# Side-chain changes in a minibinder for a putative 2-haloacid dehalogenase

Target, a putative 2-haloacid dehalogenase from Lactobacillaceae: MSQKYLTFDCYGTLLNEEATYTAIETAATKIGVAPKLARQRFIAYQDDRNNMHPYLDYALLTRNNLIHLDYQFGLEHQFERYYVDVLIAHRSLTPFPEVIATLQTLQQRGYHLIMMSNSSWDIIAANAAALTVPFDVWTAEDVHAYKPDLHFFRTIAQKYGLTATNHWHIAQGYASDIVPADQLGWPSIWVNRNQAAPTTAVRPTQMVTTLDQVLPLLP

Starting minibinder, 66 residues: GSYDVTPAELARALADFLASVRRDENDDNPVIEGYNPVKDGDGYFVVFFYRSKDGIKKARPIRVNR

This is the structural model for those sequences.
């Protein structure tokens, strides 16, 4: 029997990032700036920071995001002082309600579960543990590249011998995951939790709105 | 709350972990890098972090029943 693989995005797909964004809002309240605006600006800069070169460790990118947030509000060293609090929150993320049961079912069906996360090992370990399902775990730290850099995807494809017939890529991230999956001819399932419109002409192979909806697609 | 796994529970979880890796991966000597206890209802998982013989980093939960 040939092995079948599933590659998963972590944050936003398996784990709910709300605790991190709440930590940003709490910091904003203490600083005296609009919490929802600070949250929005933090999220908006996350993709830009991951595409910056040279490669920088995930925790340091988080600190840089806070420095950038200070700049956007005309502040110095205000959001930056909450760096440790934000990292603690990010290590404490919880799964979406349907995720653990869905992963257990996929494992029972014989799928090999692989995590591909824009993260580092000192952060992802707590995140992976929270899923309580066996995973092979790959982070940007392991490959010295952040998604959507194709180097991340090509490294995994080479390691496992991934083909269009032996695996699916499952992710909430459109730009970070669905677009590069399309570039490489990877079958993909977009877990479009927020019902966002695609920002390019690229389309996933399948689209769902919660993770459990992949189960009929992956017998 | 604090989820302290006793030394006896950890030793049993470790034995179960090693048996499962031998069974599922045919690997007698995984490199264990750490573990996290995770509450699950009235019991616990001990989630082991390890490297396989081909160097892949893995997480494997072992249920600890009380």
């Amino acid at each position: 029997m040939s092995q079948k693989y599933l590659t998963f995005d972590c944050y936003g797909t398996l784990l709910n990032e709300e605790a991190t964004y709440t930590a940003i809002e709490t910091a904003a309240t203490k600083i005296g700036v609009a919490p929802k605006l600070a949250r929005q600006r933090f999220i908006a800069y996350q993709d830009d920071r991951n595409n910056m070169h040279p490669y920088l460790d995930y925790a340091l990118l988080t600190r840089n995001n806070l420095i950038h947030l200070d700049y956007q509000f005309g502040l110095e060293h205000q959001f930056e002082r909450y760096y440790v609090d934000v990292l603690i929150a990010h290590r404490s993320l919880t799964p979406f309600p349907e995720v653990i049961a869905t992963l257990q079912t996929l494992q029972q069906r014989g799928y090999h579960l692989i995590m591909m996360s824009n993260s580092s090992w000192d952060i992802i370990a707590a995140n992976a543990a929270a899923l309580t399902v066996p995973f092979d775990v790959w982070t940007a730290e392991d490959v010295h590249a952040y998604k959507p850099d194709l180097h991340f995807f090509r490294t995994i494809a080479q390691k496992y011998g991934l083909t269009a017939t032996n695996h699916w890529h499952i992710a909430q991230g459109y730009a970070s995951d669905i677009v590069p999956a399309d570039q490489l001819g990877w079958p993909s399932i977009w877990v479009n939790r927020n019902q966002a419109a695609p920002t390019t002409a690229v389309r996933p192979t399948q689209m769902v709105t919660t993770l459990d909806q992949v189960l009929p697609l992956l017998p | 709350g604090s989820y302290d796994v006793t030394p006896a529970e950890l030793a049993r979880a470790l034995a179960d972990f090693l048996a499962s890796v031998r069974r599922d991966e045919n690997d007698d000597n995984p490199v264990i890098e750490g573990y996290n206890p995770v509450k699950d209802g009235d019991g616990y998982f001990v989630v082991f972090f390890y490297r396989s013989k081909d160097g892949i980093k893995k997480a494997r939960p072992i249920r600890v029943n009380r």

The binder's third strand pairs with a target strand through backbone hydrogen bonds to F135 and V137. Its first two strands cover the target's helical residues W121, A125 and A129 and loop residue T132.

All structures and binding effects here come from computation rather than measurement. Each design is made from the running best, initially the starting binder, and compared with it. Only improvements carry forward.

## D54P

Binder loop residue D54 has a backbone hydrogen bond with target K159. What does proline do here?

Result: The change is predicted to weaken binding greatly, and no reliable bound arrangement emerges. Proline's ring restricts the backbone and may distort the loop leading into the third strand.

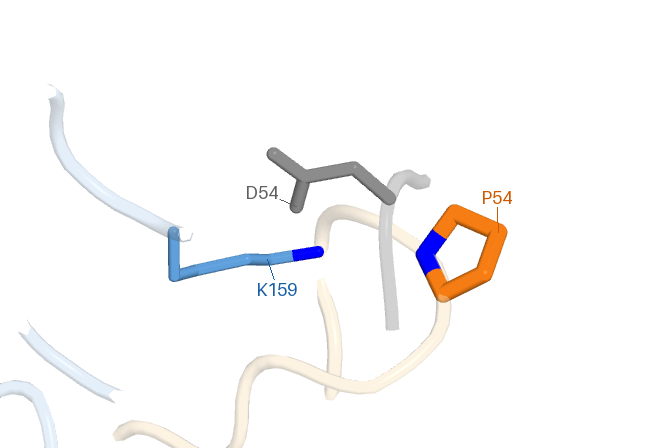
D54P overlaid on the earlier pose, with the old side chain gray, the new one orange and target K159 blue. The close-ups each come from a single predicted structure, whose polar contacts are dashed; only those that persist from model to model count as bonds in the text.

## N36T

On the binder's first strand, N36 rests against target A129. How does threonine compare?

Result: It is predicted to be tolerated, with no gain. T36 only grazes A129, suggesting that asparagine's contact contributes little.

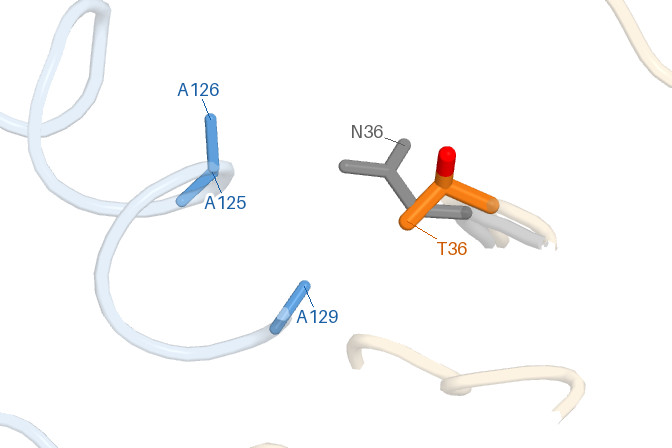
N36T beside target A125, A126 and A129.

## V47F

V47, on the binder's second strand, also meets target A129. What follows from a larger, aromatic side chain?

Result: Affinity is expected to fall sharply. The binder adopts another pose, with F47 against target H68 and Y71. The ring probably cannot fit the space valine fills beside the helix.

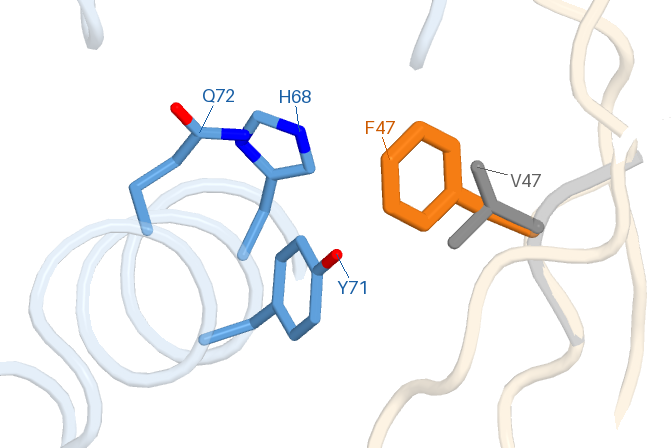
V47F with target H68, Y71 and Q72, the old binder overlaid on the new pose.

## F45S

The binder's second-strand F45 lies against target T132. What happens with a small, polar serine?

Result: The predicted effect is neutral. S45 makes no lasting target contact, and binder N36 and V38 lose touch with target A129 and T132, respectively. Binder D40 now reaches T132, which may compensate.

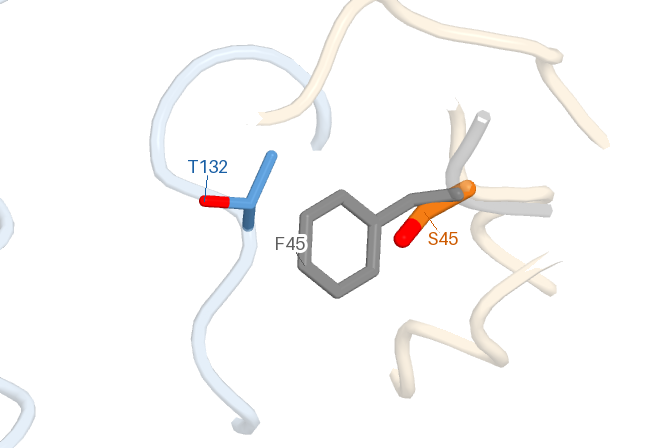
F45S near target T132.

## F49E

Further along that binder strand, F49 covers target W121, A125 and A129. How does glutamate fare?

Result: This change is predicted to be severely damaging, leaving the binder's placement uncertain. A likely reason is the cost of drawing a charged group out of water against a nonpolar patch.

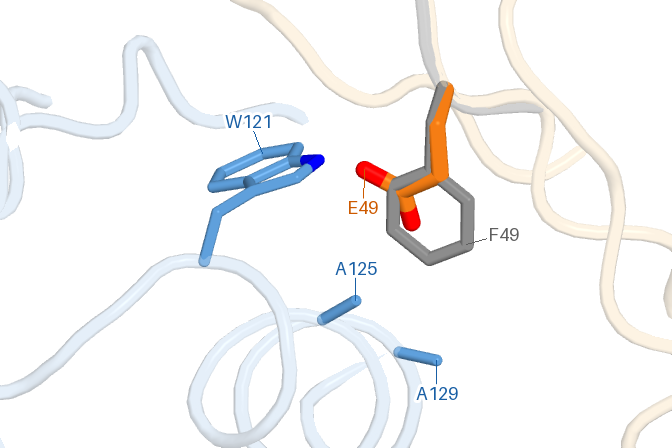
F49E overlaid on the earlier pose, with target W121, A125 and A129.

## F45N

Binder F45 contacts T132 in the target loop. Does an asparagine in its place alter the prediction?

Result: The predicted effect is strongly negative, with no dependable pose. Losing the ring cannot be the whole cause, since serine is tolerated. Asparagine's low preference for strands may contribute.

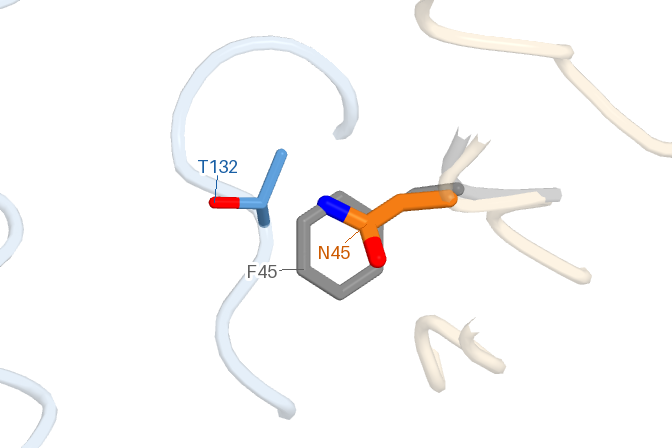
F45N overlaid on the earlier pose, beside target T132.

## F45Y

Tyrosine keeps the ring that binder F45 sets against target T132 and adds a hydroxyl. What is the effect?

Result: The change is expected to reduce affinity greatly, and the binder cannot be placed with confidence. The hydroxyl may be hard to accommodate at the ring's tip, but the contacts do not explain the pattern here.

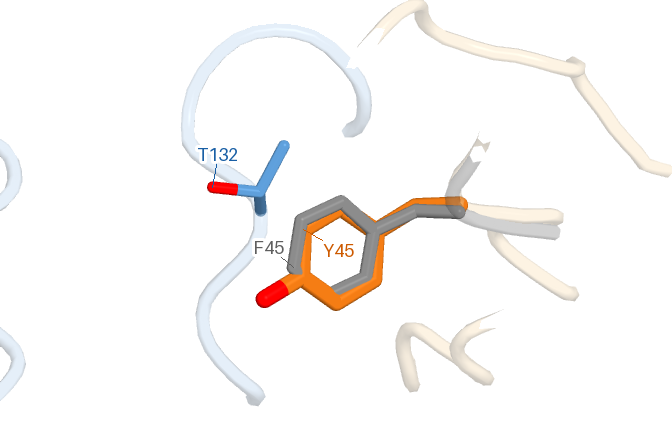
F45Y next to target T132.

## N36H

Binder N36 touches the target helix at A129. How does a histidine ring perform there?

Result: Histidine is predicted to strengthen binding, and this design becomes the running best. H36 keeps the A129 contact and adds target A126. Covering more of these small, nonpolar side chains plausibly supplies the gain.

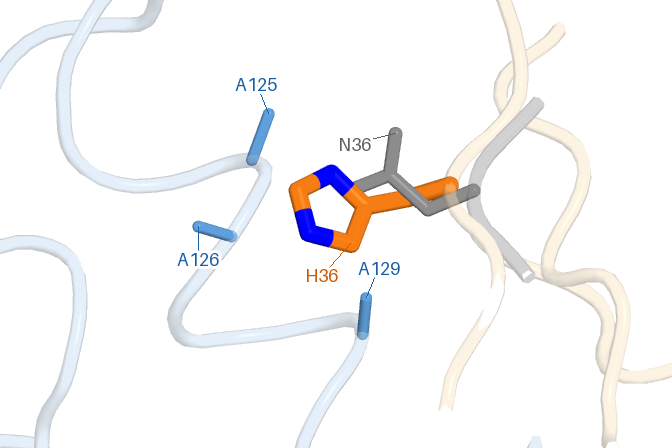
N36H alongside target A125, A126 and A129.

## K58Y

On the binder's third strand, K58 lies against target D136 and forms a salt bridge with it. What does tyrosine do?

Result: Predicted affinity is about the same, so K58 stays. The binder takes a different pose, however, with Y58 against target E76. This design therefore says little about tyrosine's fit beside D136.

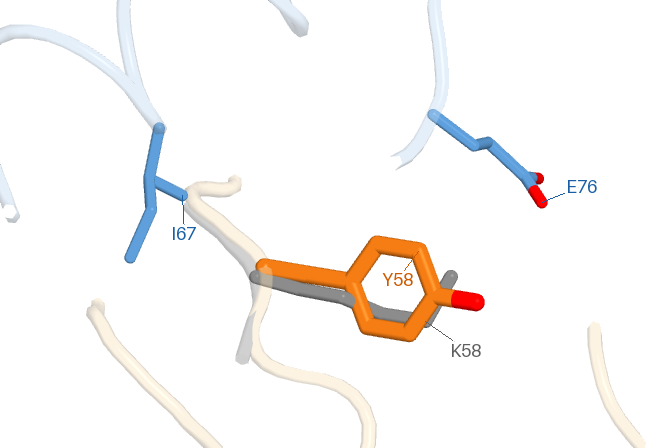
K58Y with target I67 and E76, the old binder overlaid on the new pose.

## K57F

Binder K57 touches target W121, pairs its backbone with V137 and forms a salt bridge with D142. How does phenylalanine compare?

Result: Binding is predicted to weaken markedly. F57 retains the W121 contact and the backbone bond, and also presses against V137, but the salt bridge disappears. Extra nonpolar contact apparently cannot replace that charge pair.

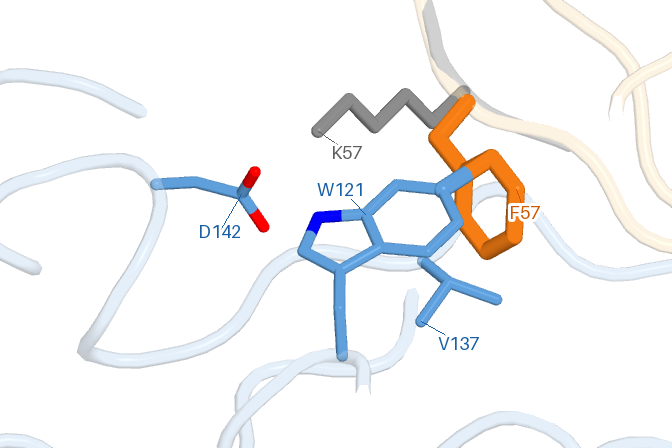
K57F among target W121, V137 and D142.

## H36R

In the running best, H36 spans target A126 and A129. What happens with a long, positively charged arginine?

Result: Arginine is predicted to be tolerated without improvement, so H36 remains. R36 touches the same two alanines, suggesting that reaching both matters more than having a ring.

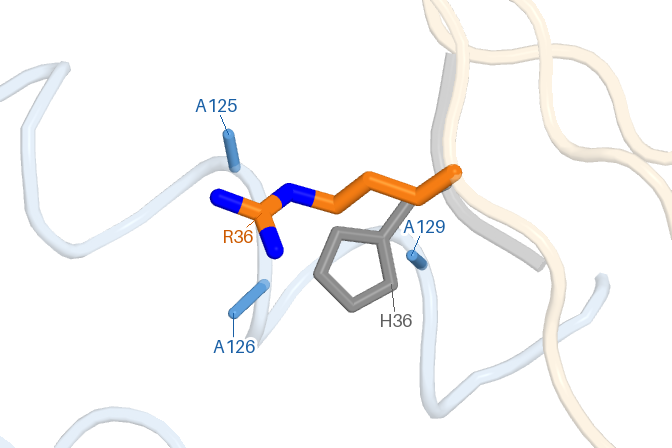
H36R beside target A125, A126 and A129.

## F45I

Binder F45 presents an aromatic ring to target T132. How does branched, aliphatic isoleucine fare?

Result: Expected affinity is essentially unchanged, and F45 stays. I45 preserves the T132 contact. With serine and isoleucine tolerated but asparagine and tyrosine disfavored, neither size nor polarity alone explains this position.

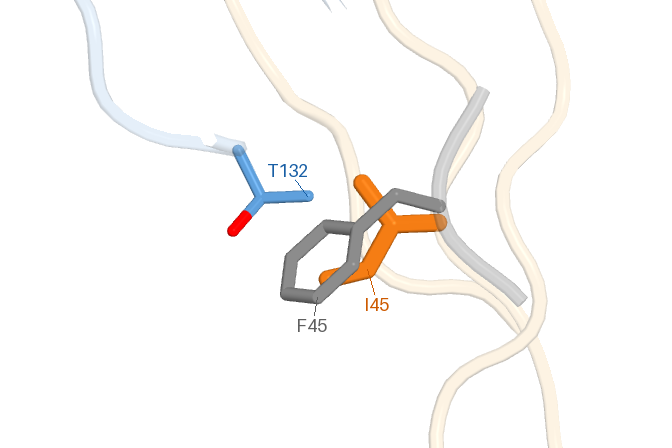
F45I near target T132.

## V38E

V38, on the binder's first strand, sits against target A129 and T132. What follows from introducing glutamate?

Result: The predicted effect is heavily negative. The binder shifts to another pose, where E38 hydrogen-bonds to target H68. The original niche probably suits neither glutamate's length nor its charge.

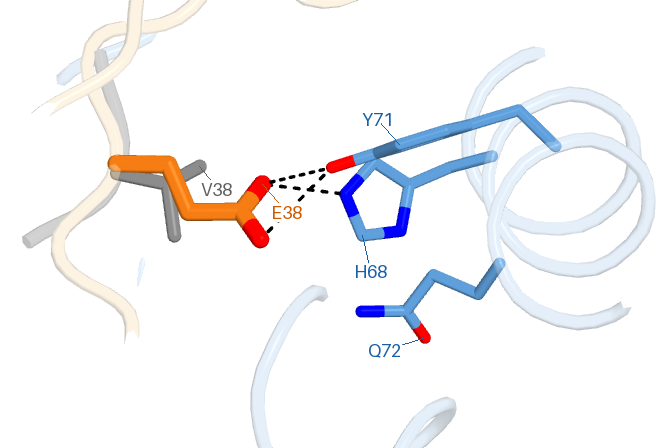
V38E with target H68, Y71 and Q72, the old binder overlaid on the new pose.

## V38L

Leucine keeps the nonpolar character of binder V38, which contacts target A129 and T132, and adds one carbon. What does that do?

Result: It is predicted to be highly damaging, and no convincing pose is found. Together with V38E, this suggests a need for valine's compact shape, which branches close to the backbone and suits strands.

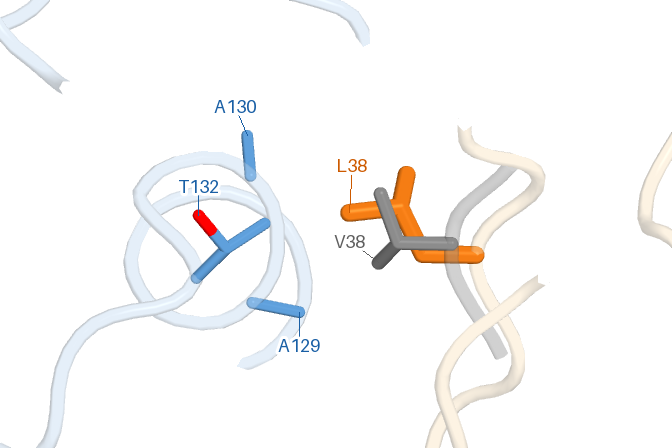
V38L with target A129, A130 and T132.

## K58T

Binder K58 pairs its positive charge with target D136. How does a short, uncharged threonine compare?

Result: Threonine is expected to reduce affinity. T58 hydrogen-bonds to D136, which in this pose probably recovers only part of what lysine's salt bridge and packing provide.

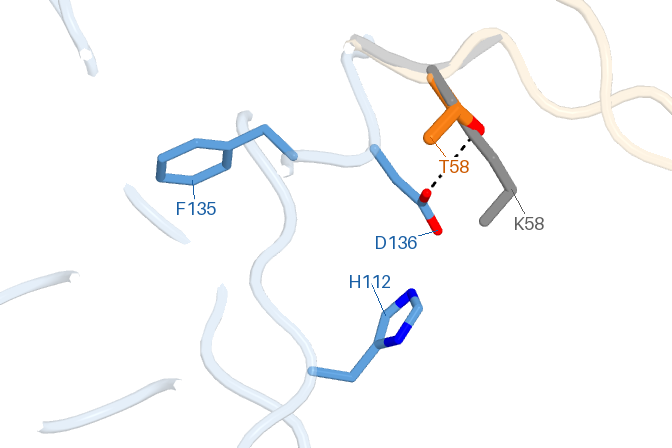
K58T near target H112, F135 and D136.

## G43R and A59V

Binder G43, on the second strand, has no stable target contact, while third-strand A59 shares a backbone hydrogen bond with target F135. What happens when they become arginine and valine, respectively?

Result: The pair is expected to enhance affinity, and both changes enter the running best. V59 keeps the backbone bond and nestles against target A128, F135 and V137, while R43 only brushes target I100 and Q104. Elsewhere, binder E33 gains a hydrogen bond to target W121, and binder D54 loses its bond to target K159. Valine's added nonpolar packing is a plausible contributor, but neither change is tested alone, so the credit cannot be assigned.

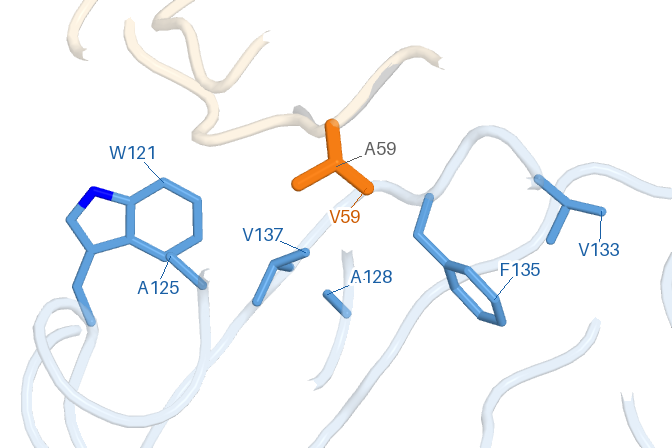
A59V among target W121, A125, A128, V133, F135 and V137.

## S20E

S20 lies in the binder's helix and makes no persistent target contact. Does glutamate make a difference?

Result: No appreciable effect on binding is predicted, and S20 stays. E20 also makes no lasting contact, so its charge is probably too distant to matter.

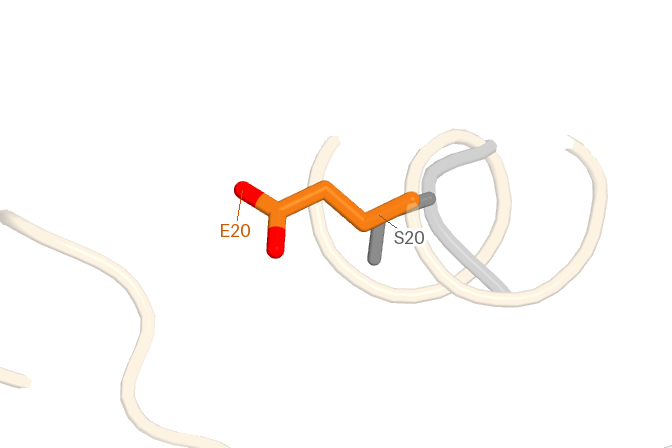
S20E, with no target residue close enough to draw.

## F49A

Binder F49 spreads its ring across target W121, A125 and A129. What happens when only alanine's methyl group remains?

Result: The change is predicted to be advantageous and joins the running best. A49 touches only W121, while binder V38 gains a contact with target A130. Removing bulk may let the sheet settle more comfortably against the helix. Unlike glutamate, alanine also keeps this spot nonpolar.

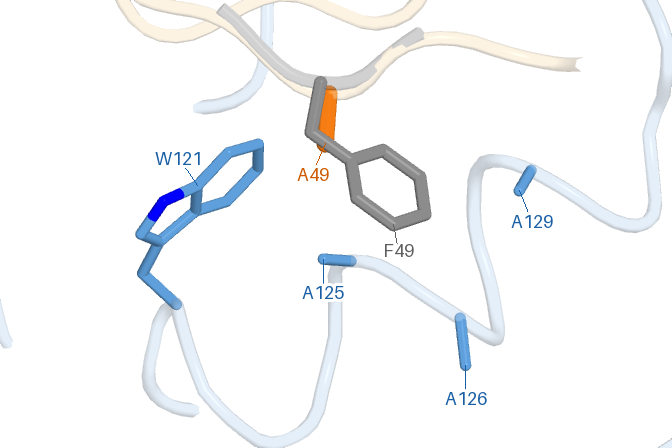
F49A beside target W121, A125, A126 and A129.

## The design with N36H, G43R, F49A and A59V

The best design overall carries these four changes: GSYDVTPAELARALADFLASVRRDENDDNPVIEGYHPVKDGDRYFVVFAYRSKDGIKKVRPIRVNR

It is predicted to bind far more strongly than the starting binder, and its interface is modelled with confidence.

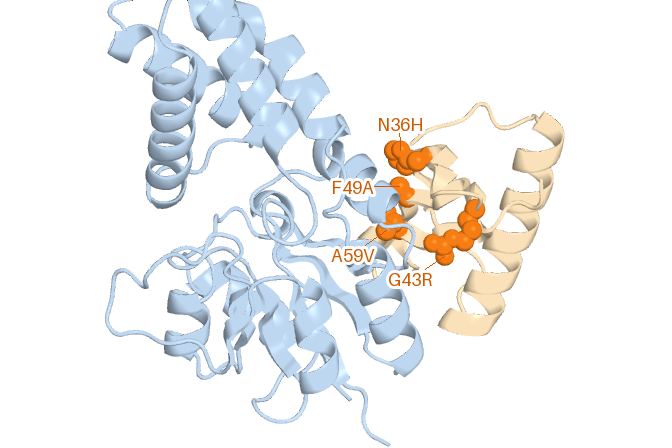
The whole final complex, with the target pale blue, the binder pale orange and the side chains changed by N36H, G43R, F49A and A59V as orange spheres.

## What this target wants from a binder

The predictions favor a binder strand that pairs with target V137 and F135 through the backbones of positions 57 and 59. Lysines at 57 and 58 complement target D142 and D136. Binder I56 and P61 flank this stretch, with I56 against target D136 and K159 and P61 against the target loop from T132 to P134. Valine at 59, favored together with G43R, adds nonpolar packing.

Facing the target's alanine-rich helix, the predictions favor compact, nonpolar binder residues: V38, V47 and A49. Position 36 does best with a side chain that reaches both target A126 and A129, as histidine and arginine do. Position 45 accepts phenylalanine, isoleucine or serine.

The changes predicted to weaken binding, and so to be avoided, are larger side chains at binder positions 38 and 47, glutamate at 38 or 49, proline at 54, asparagine or tyrosine at 45, and giving up either lysine's salt bridge within this pose.